The target was a DUF2147 domain-containing protein from Alphaproteobacteria. Its binding site lay mainly on a pair of strands, with nearby loops along the edge. The binder was a nanobody, numbered here sequentially along its chain. Every structure and every effect on binding came from computation, and none was measured.

Target sequence: MGRVSKGIAFAVLAIGVATPAVAGDPTGNYQRKNGDKVHVWVAEDKLYCRITEGKKKDFEMCHGMSPQGEAWFGKKMKHPGMPGFMTFNGTVTHDAKSIKIKGCAMGKSMCDSEVWTKLD

Starting nanobody: QVQLVESGGGLVQPGGSLRLSCAASGSISSDYVRGWYRQAPGKQRELVAHIRVLFGRDYADSVKGRFTISRDNAKNTVYLQMNSLKPEDTAVYYCNEVENTGDTSPLTSLPGYGSWGQGTQVTVSS

Structure prediction before any mutation:
Amino acid sequence: MGRVSKGIAFAVLAIGVATPAVAGDPTGNYQRKNGDKVHVWVAEDKLYCRITEGKKKDFEMCHGMSPQGEAWFGKKMKHPGMPGFMTFNGTVTHDAKSIKIKGCAMGKSMCDSEVWTKLD
Amino acid sequence: QVQLVESGGGLVQPGGSLRLSCAASGSISSDYVRGWYRQAPGKQRELVAHIRVLFGRDYADSVKGRFTISRDNAKNTVYLQMNSLKPEDTAVYYCNEVENTGDTSPLTSLPGYGSWGQGTQVTVSS
């Protein structure tokens, strides 16, 4: 005799929103290859970063980036090595000991990246 | 494989100017750091300048204010404008390209790292 199971009664108990991948909290102090120090923090689910030591002290590179999968995303970002009138769309990814900022300008025809090493 | 060809070297008097070119061909990286290095006889190869696609450029202190690195993306060419040349600028100048993994800026110090041109001689002498 066959098994008869009409068990579609399992309505989704959860809200029906898939659990998204969380970007993680990269809060901490980092060092750029040129020696600048950068503080990274998260507030109200947005990522911020600012140069705290170096020629361009107080320069904000990350100003309210939003979580996007396992990364953070921002538009119209600024970088201290770019002319003041230029912006880029960027992503921040991270692991336990580093942050990578990757960005593109001019419709993705110009892309670049930079890695910062976490300080203790 | 990327191939790099330098040109523009030569003999110039102190105070003069030269413009070096580094033309890239073949399998060019989409996210690179390019630089100029120089080596005088009996000396170690040293960084002169490098340029990134977006995030800027850097110079050795000994050339800052006198040399300018730039690029023309349409020609896949990087330039080094050298002004106010001094006898101590005499060297073979090499172009270099490394893949930008984010770990290579501002300096890639290992001589065998990345792709290198054949070099172009710059001589500053009266």

The site's strands spanned target residues Lys100 to Ala105 and Ser109 to Val115, and its loops contributed His79, Met82 and Phe88, among others. The nanobody's CDR2 lay along Met110 to Glu114, with CDR1 near Asp112 and CDR3 reaching Val115. Each mutant was compared with its parent, the best design up to that point.

Val53 to His together with Gly102 to Asn was predicted to be damaging. In the parent, Val53 of CDR2 rested on the target's Met110 and Cys111, and Gly102 of CDR3 made a main-chain hydrogen bond with the target's Val115. The mutant could not be placed reliably, and either a polar ring on a hydrophobic patch or a side chain replacing glycine might have been responsible.

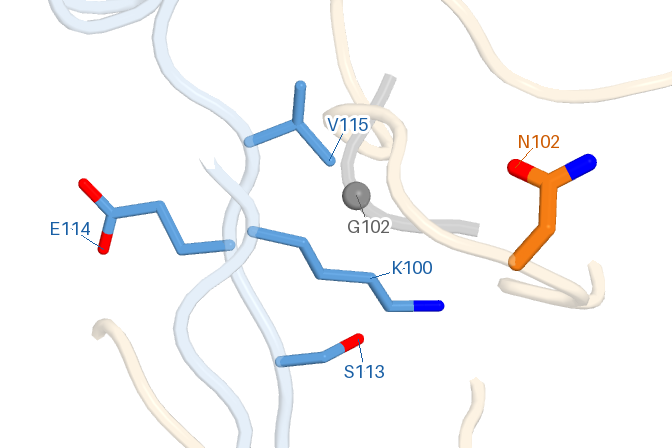
Gly102 to Asn laid onto the parent's pose near target Lys100 and Ser113 to Val115, with the old residue gray, the new one orange and the target blue. Each close-up shows one of several predicted models, with close polar atoms joined by dashes; the text follows the consensus of the predictions, so the two can differ.

With Asn100 to Arg and Ser105 to Ile, both in CDR3, the modelled interaction got weaker. Asn100 had hydrogen-bonded to the target's Asp112 and Ser113 backbone, whereas Ser105 only grazed its Lys33. No dependable pose emerged. Arginine may have been too long to reproduce those bonds, though the two mutations were not separated.

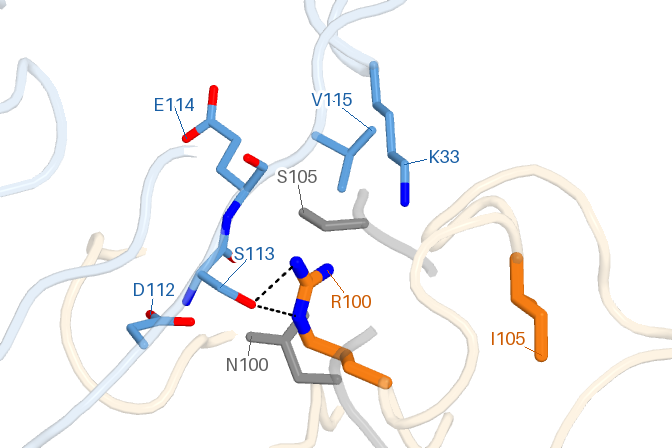
Asn100 to Arg and Ser105 to Ile, with target Lys33 and Asp112 to Val115.

Thr101 to His, in CDR3, was predicted to be beneficial. Threonine had only brushed the target's Lys100, Ser113 and Val115, while the histidine mutant formed a backbone hydrogen bond to Lys100. A more definite attachment may have steadied the loop. This mutant became the parent.

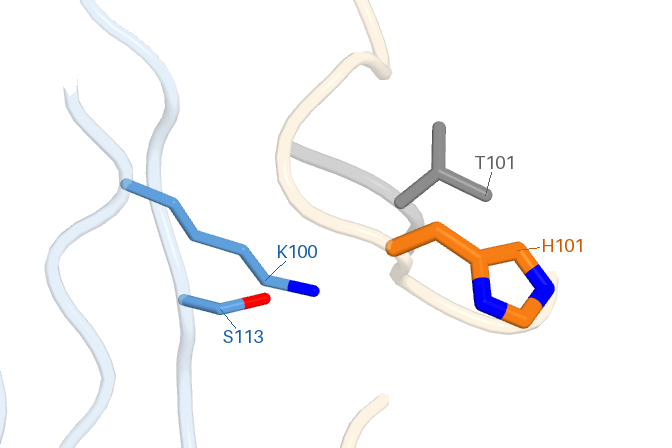
Thr101 to His, with target Lys100 and Ser113.

The mutant carrying Arg52 to Tyr and Leu54 to Asn was predicted to bind far more weakly. In CDR2, Arg52 had formed a salt bridge with the target's Asp112 and a hydrogen bond to its Ser113 backbone. Leu54 had nestled against target Met82, Cys104, Ala105 and Met110 to Asp112. Losing either the positive charge or the hydrophobic packing could explain why the complex became uncertain.

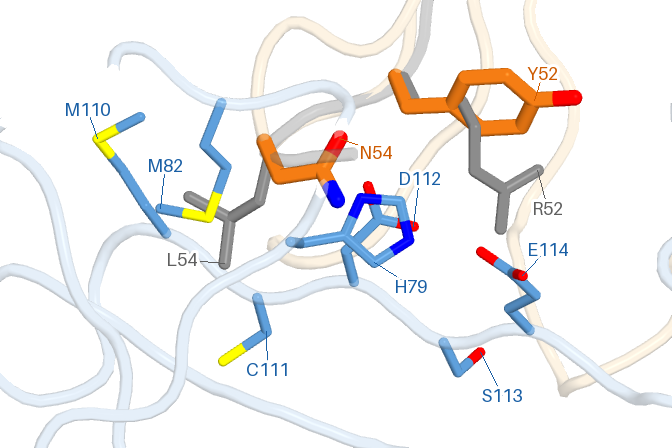
Arg52 to Tyr and Leu54 to Asn laid onto the parent's pose, with target His79, Met82 and Met110 to Glu114.

Gly102 to His was predicted to be strongly deleterious. In this parent, the glycine backbone bonded to both Ser113 and Val115 of the target, and the mutant had no convincing pose. Glycine permits close approach and unusual backbone angles, either of which histidine might have prevented.

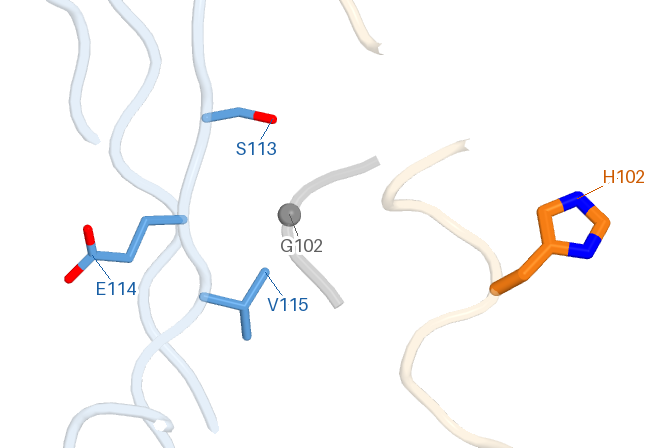
Gly102 to His laid onto the parent's pose, beside target Ser113, Glu114 and Val115.

Val53 to Phe weakened the modelled interaction. Valine had covered the target's Met110 and Cys111 while its backbone bonded to Asp112. Phenylalanine was also hydrophobic, yet gave no reliable placement, suggesting that this spot had little use for a large ring.

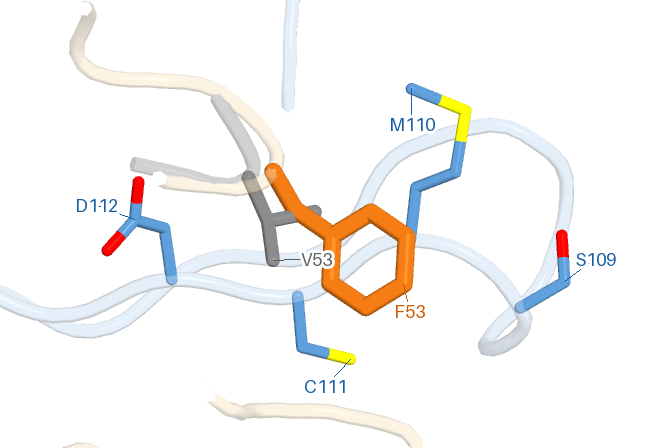
Val53 to Phe, with target Ser109 to Asp112.

For Leu54 to Ile, the prediction was much weaker binding. Leucine's packing across both target strands and its backbone bond to Asp112 gave way to an uncertain pose. Isoleucine has the same size but branches nearer the backbone, so shape probably mattered as well as hydrophobicity.

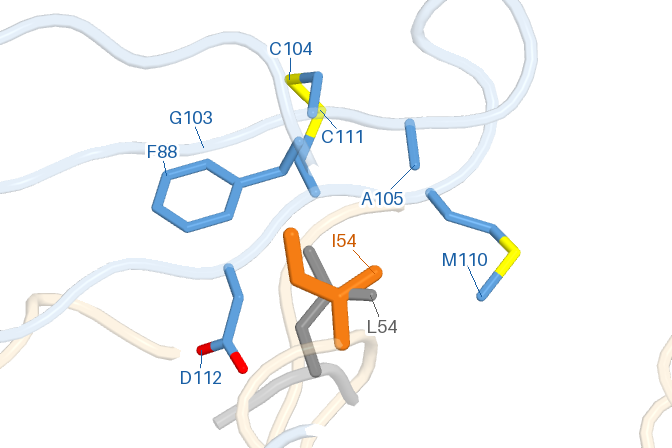
Leu54 to Ile, with target Phe88, Gly103 to Ala105 and Met110 to Asp112.

Gly102 to Tyr was predicted to be severely damaging. As with histidine, no trustworthy arrangement replaced the glycine's bonds to target Ser113 and Val115, again consistent with a loop that could not accommodate a side chain here.

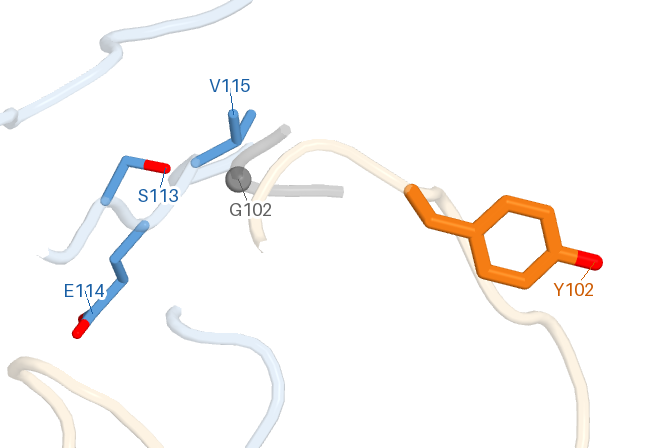
Gly102 to Tyr laid onto the parent's pose, beside target Ser113, Glu114 and Val115.

When Phe55 to Trp was combined with Gly102 to Asp, the modelled interaction got much weaker. Phe55 of CDR2 had sat between the target's loop residues His79, Met82 and Phe88 and its strand residues Asp112 to Glu114. The mutant's position was unresolved. Replacing the glycine was already suspect, so this pair said little about tryptophan itself.

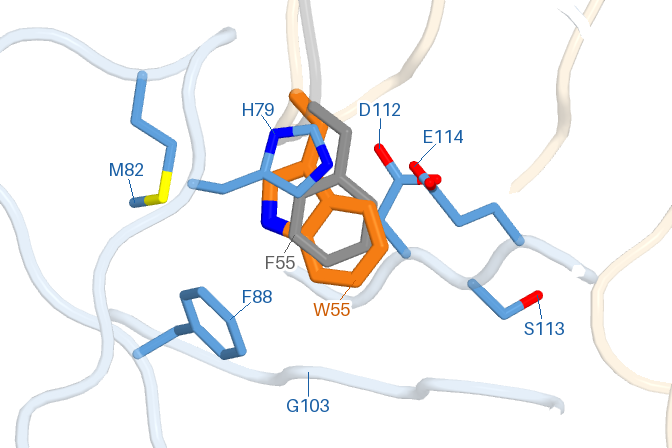
Phe55 to Trp, with target His79, Met82, Phe88, Gly103 and Asp112 to Glu114.

Arg52 to Met with Phe55 to Lys was predicted to be highly deleterious. Methionine could not form a salt bridge with the target's Asp112, and lysine brought a charge where a ring had met its Met82 and Phe88. Either could account for the lack of a credible pose.

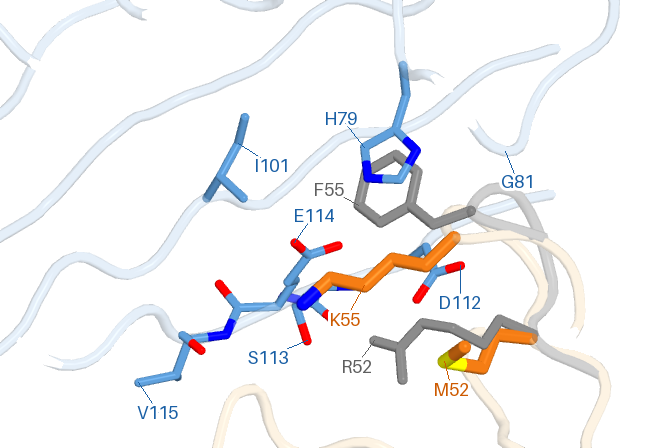
Arg52 to Met and Phe55 to Lys laid onto the parent's pose, with target His79, Gly81, Ile101 and Asp112 to Val115.

Ile28 to Thr, in CDR1, was predicted to be neutral. Neither residue touched the target consistently, which probably explained the indifference. The parent kept its isoleucine.

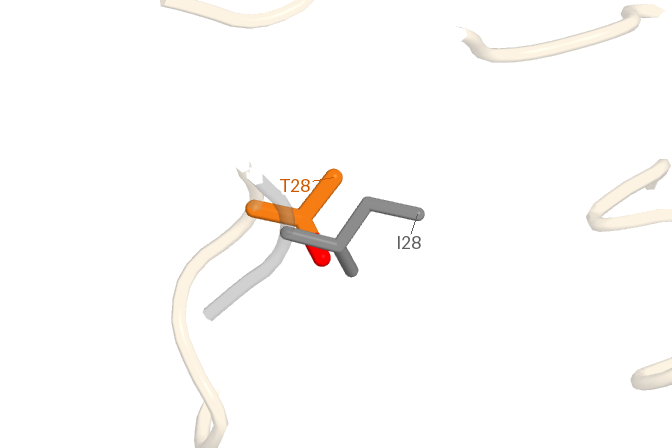
Ile28 to Thr, with no target residue near enough to draw.

Much weaker binding was predicted for Arg52 to Asn with Phe55 to Val. Asparagine lacked the charge and reach that arginine had offered the target's Asp112, and valine had far less surface for its His79, Met82 and Phe88. The mutant found no settled pose, and the blame could not be divided.

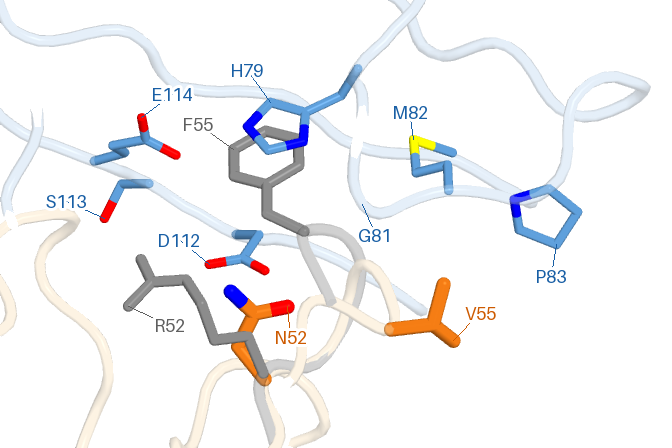
Arg52 to Asn and Phe55 to Val laid onto the parent's pose, with target His79, Gly81 to Pro83 and Asp112 to Glu114.

Phe55 to Leu with His101 to Asn was predicted to be very damaging. The pair replaced both the ring beside the target's Phe88 and the residue bonded to its Lys100, leaving the placement in doubt. Leucine may have underfilled the pocket, but the CDR3 mutation could also have contributed.

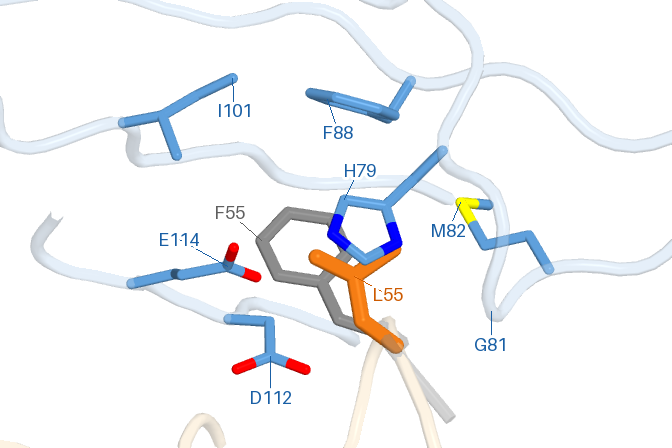
Phe55 to Leu laid onto the parent's pose, with target His79, Gly81, Met82, Phe88, Ile101, Asp112 and Glu114.

Phe55 to Trp on its own was predicted to be advantageous. Tryptophan retained phenylalanine's contacts and also reached Ile101, Lys102 and Gly103 on the target's other strand, so the larger ring apparently filled spare room. Elsewhere, the nanobody's Ser30 gained contact with target Ser109, while Leu54 lost Met82 and Gly102 lost its bond to Ser113. The result pointed to Asp102 as the liability in the earlier tryptophan mutant. Trp55 joined His101 in the new parent.

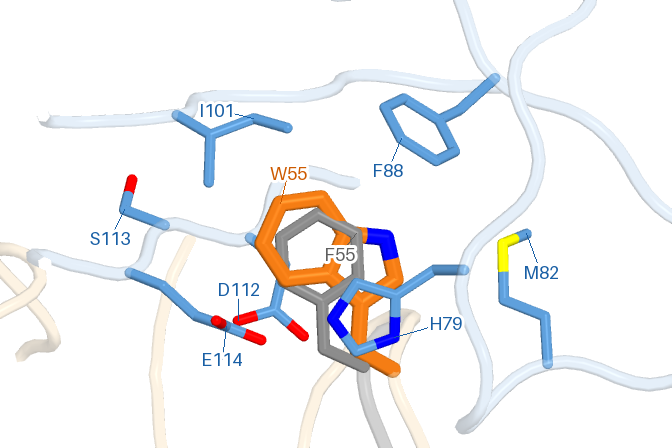
Phe55 to Trp, with target His79, Met82, Phe88, Ile101 and Asp112 to Glu114.

The mutant with Ser30 to Asn and Asp31 to Asn, both in CDR1, was predicted to bind more tightly. Asn30 kept serine's contact with target Ser109 and its main-chain bond with Cys111, adding packing on Cys111 and a hydrogen bond to the Lys108 backbone. Asp31 had held a negative charge close to the target's Asp112. Asn31 removed that charge and still bonded to Ser113, although a second bond, to that residue's backbone, was lost. Added contacts, relieved repulsion or both may have helped, and both mutations were carried forward.

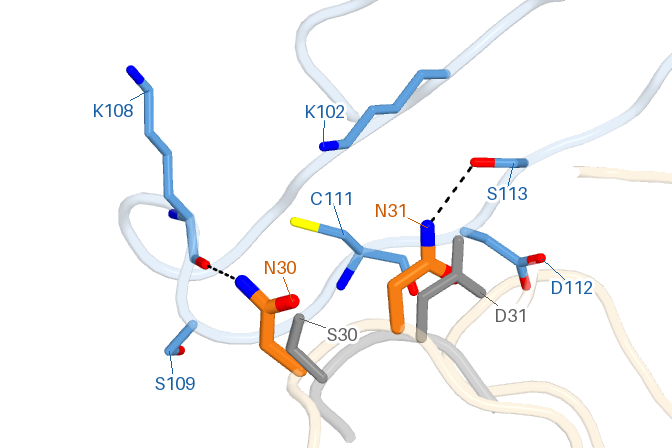
Ser30 to Asn and Asp31 to Asn, with target Lys102, Lys108, Ser109 and Cys111 to Ser113.

Gly102 to Tyr, made in this new parent, was predicted to be strongly deleterious. The main-chain bond with target Val115 disappeared, and tyrosine merely skimmed Lys100. The nanobody shifted, and Asn30 lost its hold on target Lys108 and Cys111. Val53 gained a backbone bond to Asp112, and Arg52 gained a salt bridge with Glu114 but approached the target's like-charged Arg32. One side chain thus seemed able to unsettle the wider interface.

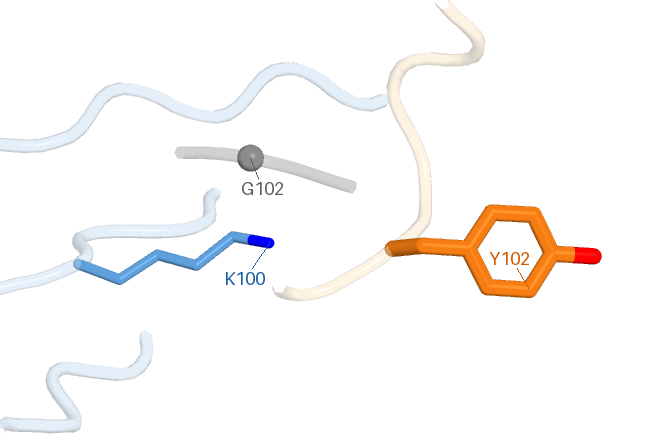
Gly102 to Tyr, with the parent laid onto the new pose and target Lys100 drawn.

The best design overall carried Ser30 to Asn, Asp31 to Asn, Phe55 to Trp and Thr101 to His. It had a confidently modelled interface and was predicted to bind far more tightly than the starting nanobody.

Final nanobody: QVQLVESGGGLVQPGGSLRLSCAASGSISNNYVRGWYRQAPGKQRELVAHIRVLWGRDYADSVKGRFTISRDNAKNTVYLQMNSLKPEDTAVYYCNEVENHGDTSPLTSLPGYGSWGQGTQVTVSS

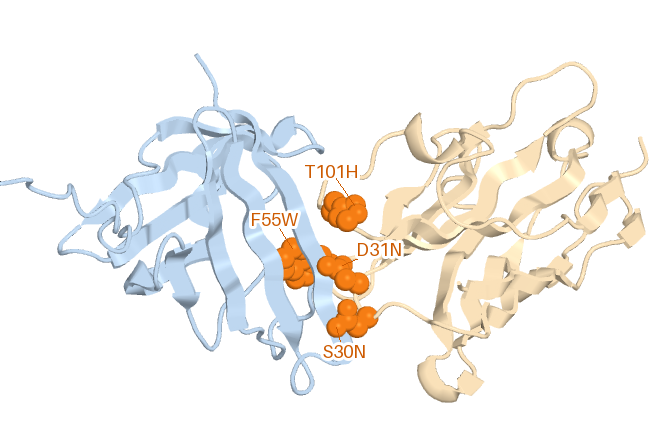
The final complex, with the target pale blue, the nanobody pale orange and the side chains that differ from the start as orange spheres.

The predictions favored a binder organized around the target's Asp112, with Arg52 supplying a positive charge, Asn100 a hydrogen bond, and Leu54 and Trp55 backbone bonds. The neighboring hydrophobic surface was best served by a compact Val53, a leucine at 54 and a large aromatic at 55 reaching from the target's loops to both strands. Neutral amides at 30 and 31 were favored as a pair, and glycine at 102 kept CDR3 against the target's Val115. His101 was preferred to threonine, although its bond to Lys100 was not evident in the final model.

The predictions argued against any of the side chains tried at 102, a ring at 53 and isoleucine at 54. On the weaker evidence of paired mutations, they also discouraged replacing Arg52 or Asn100, putting a nonaromatic residue at 55, and keeping a negative charge beside the target's Asp112.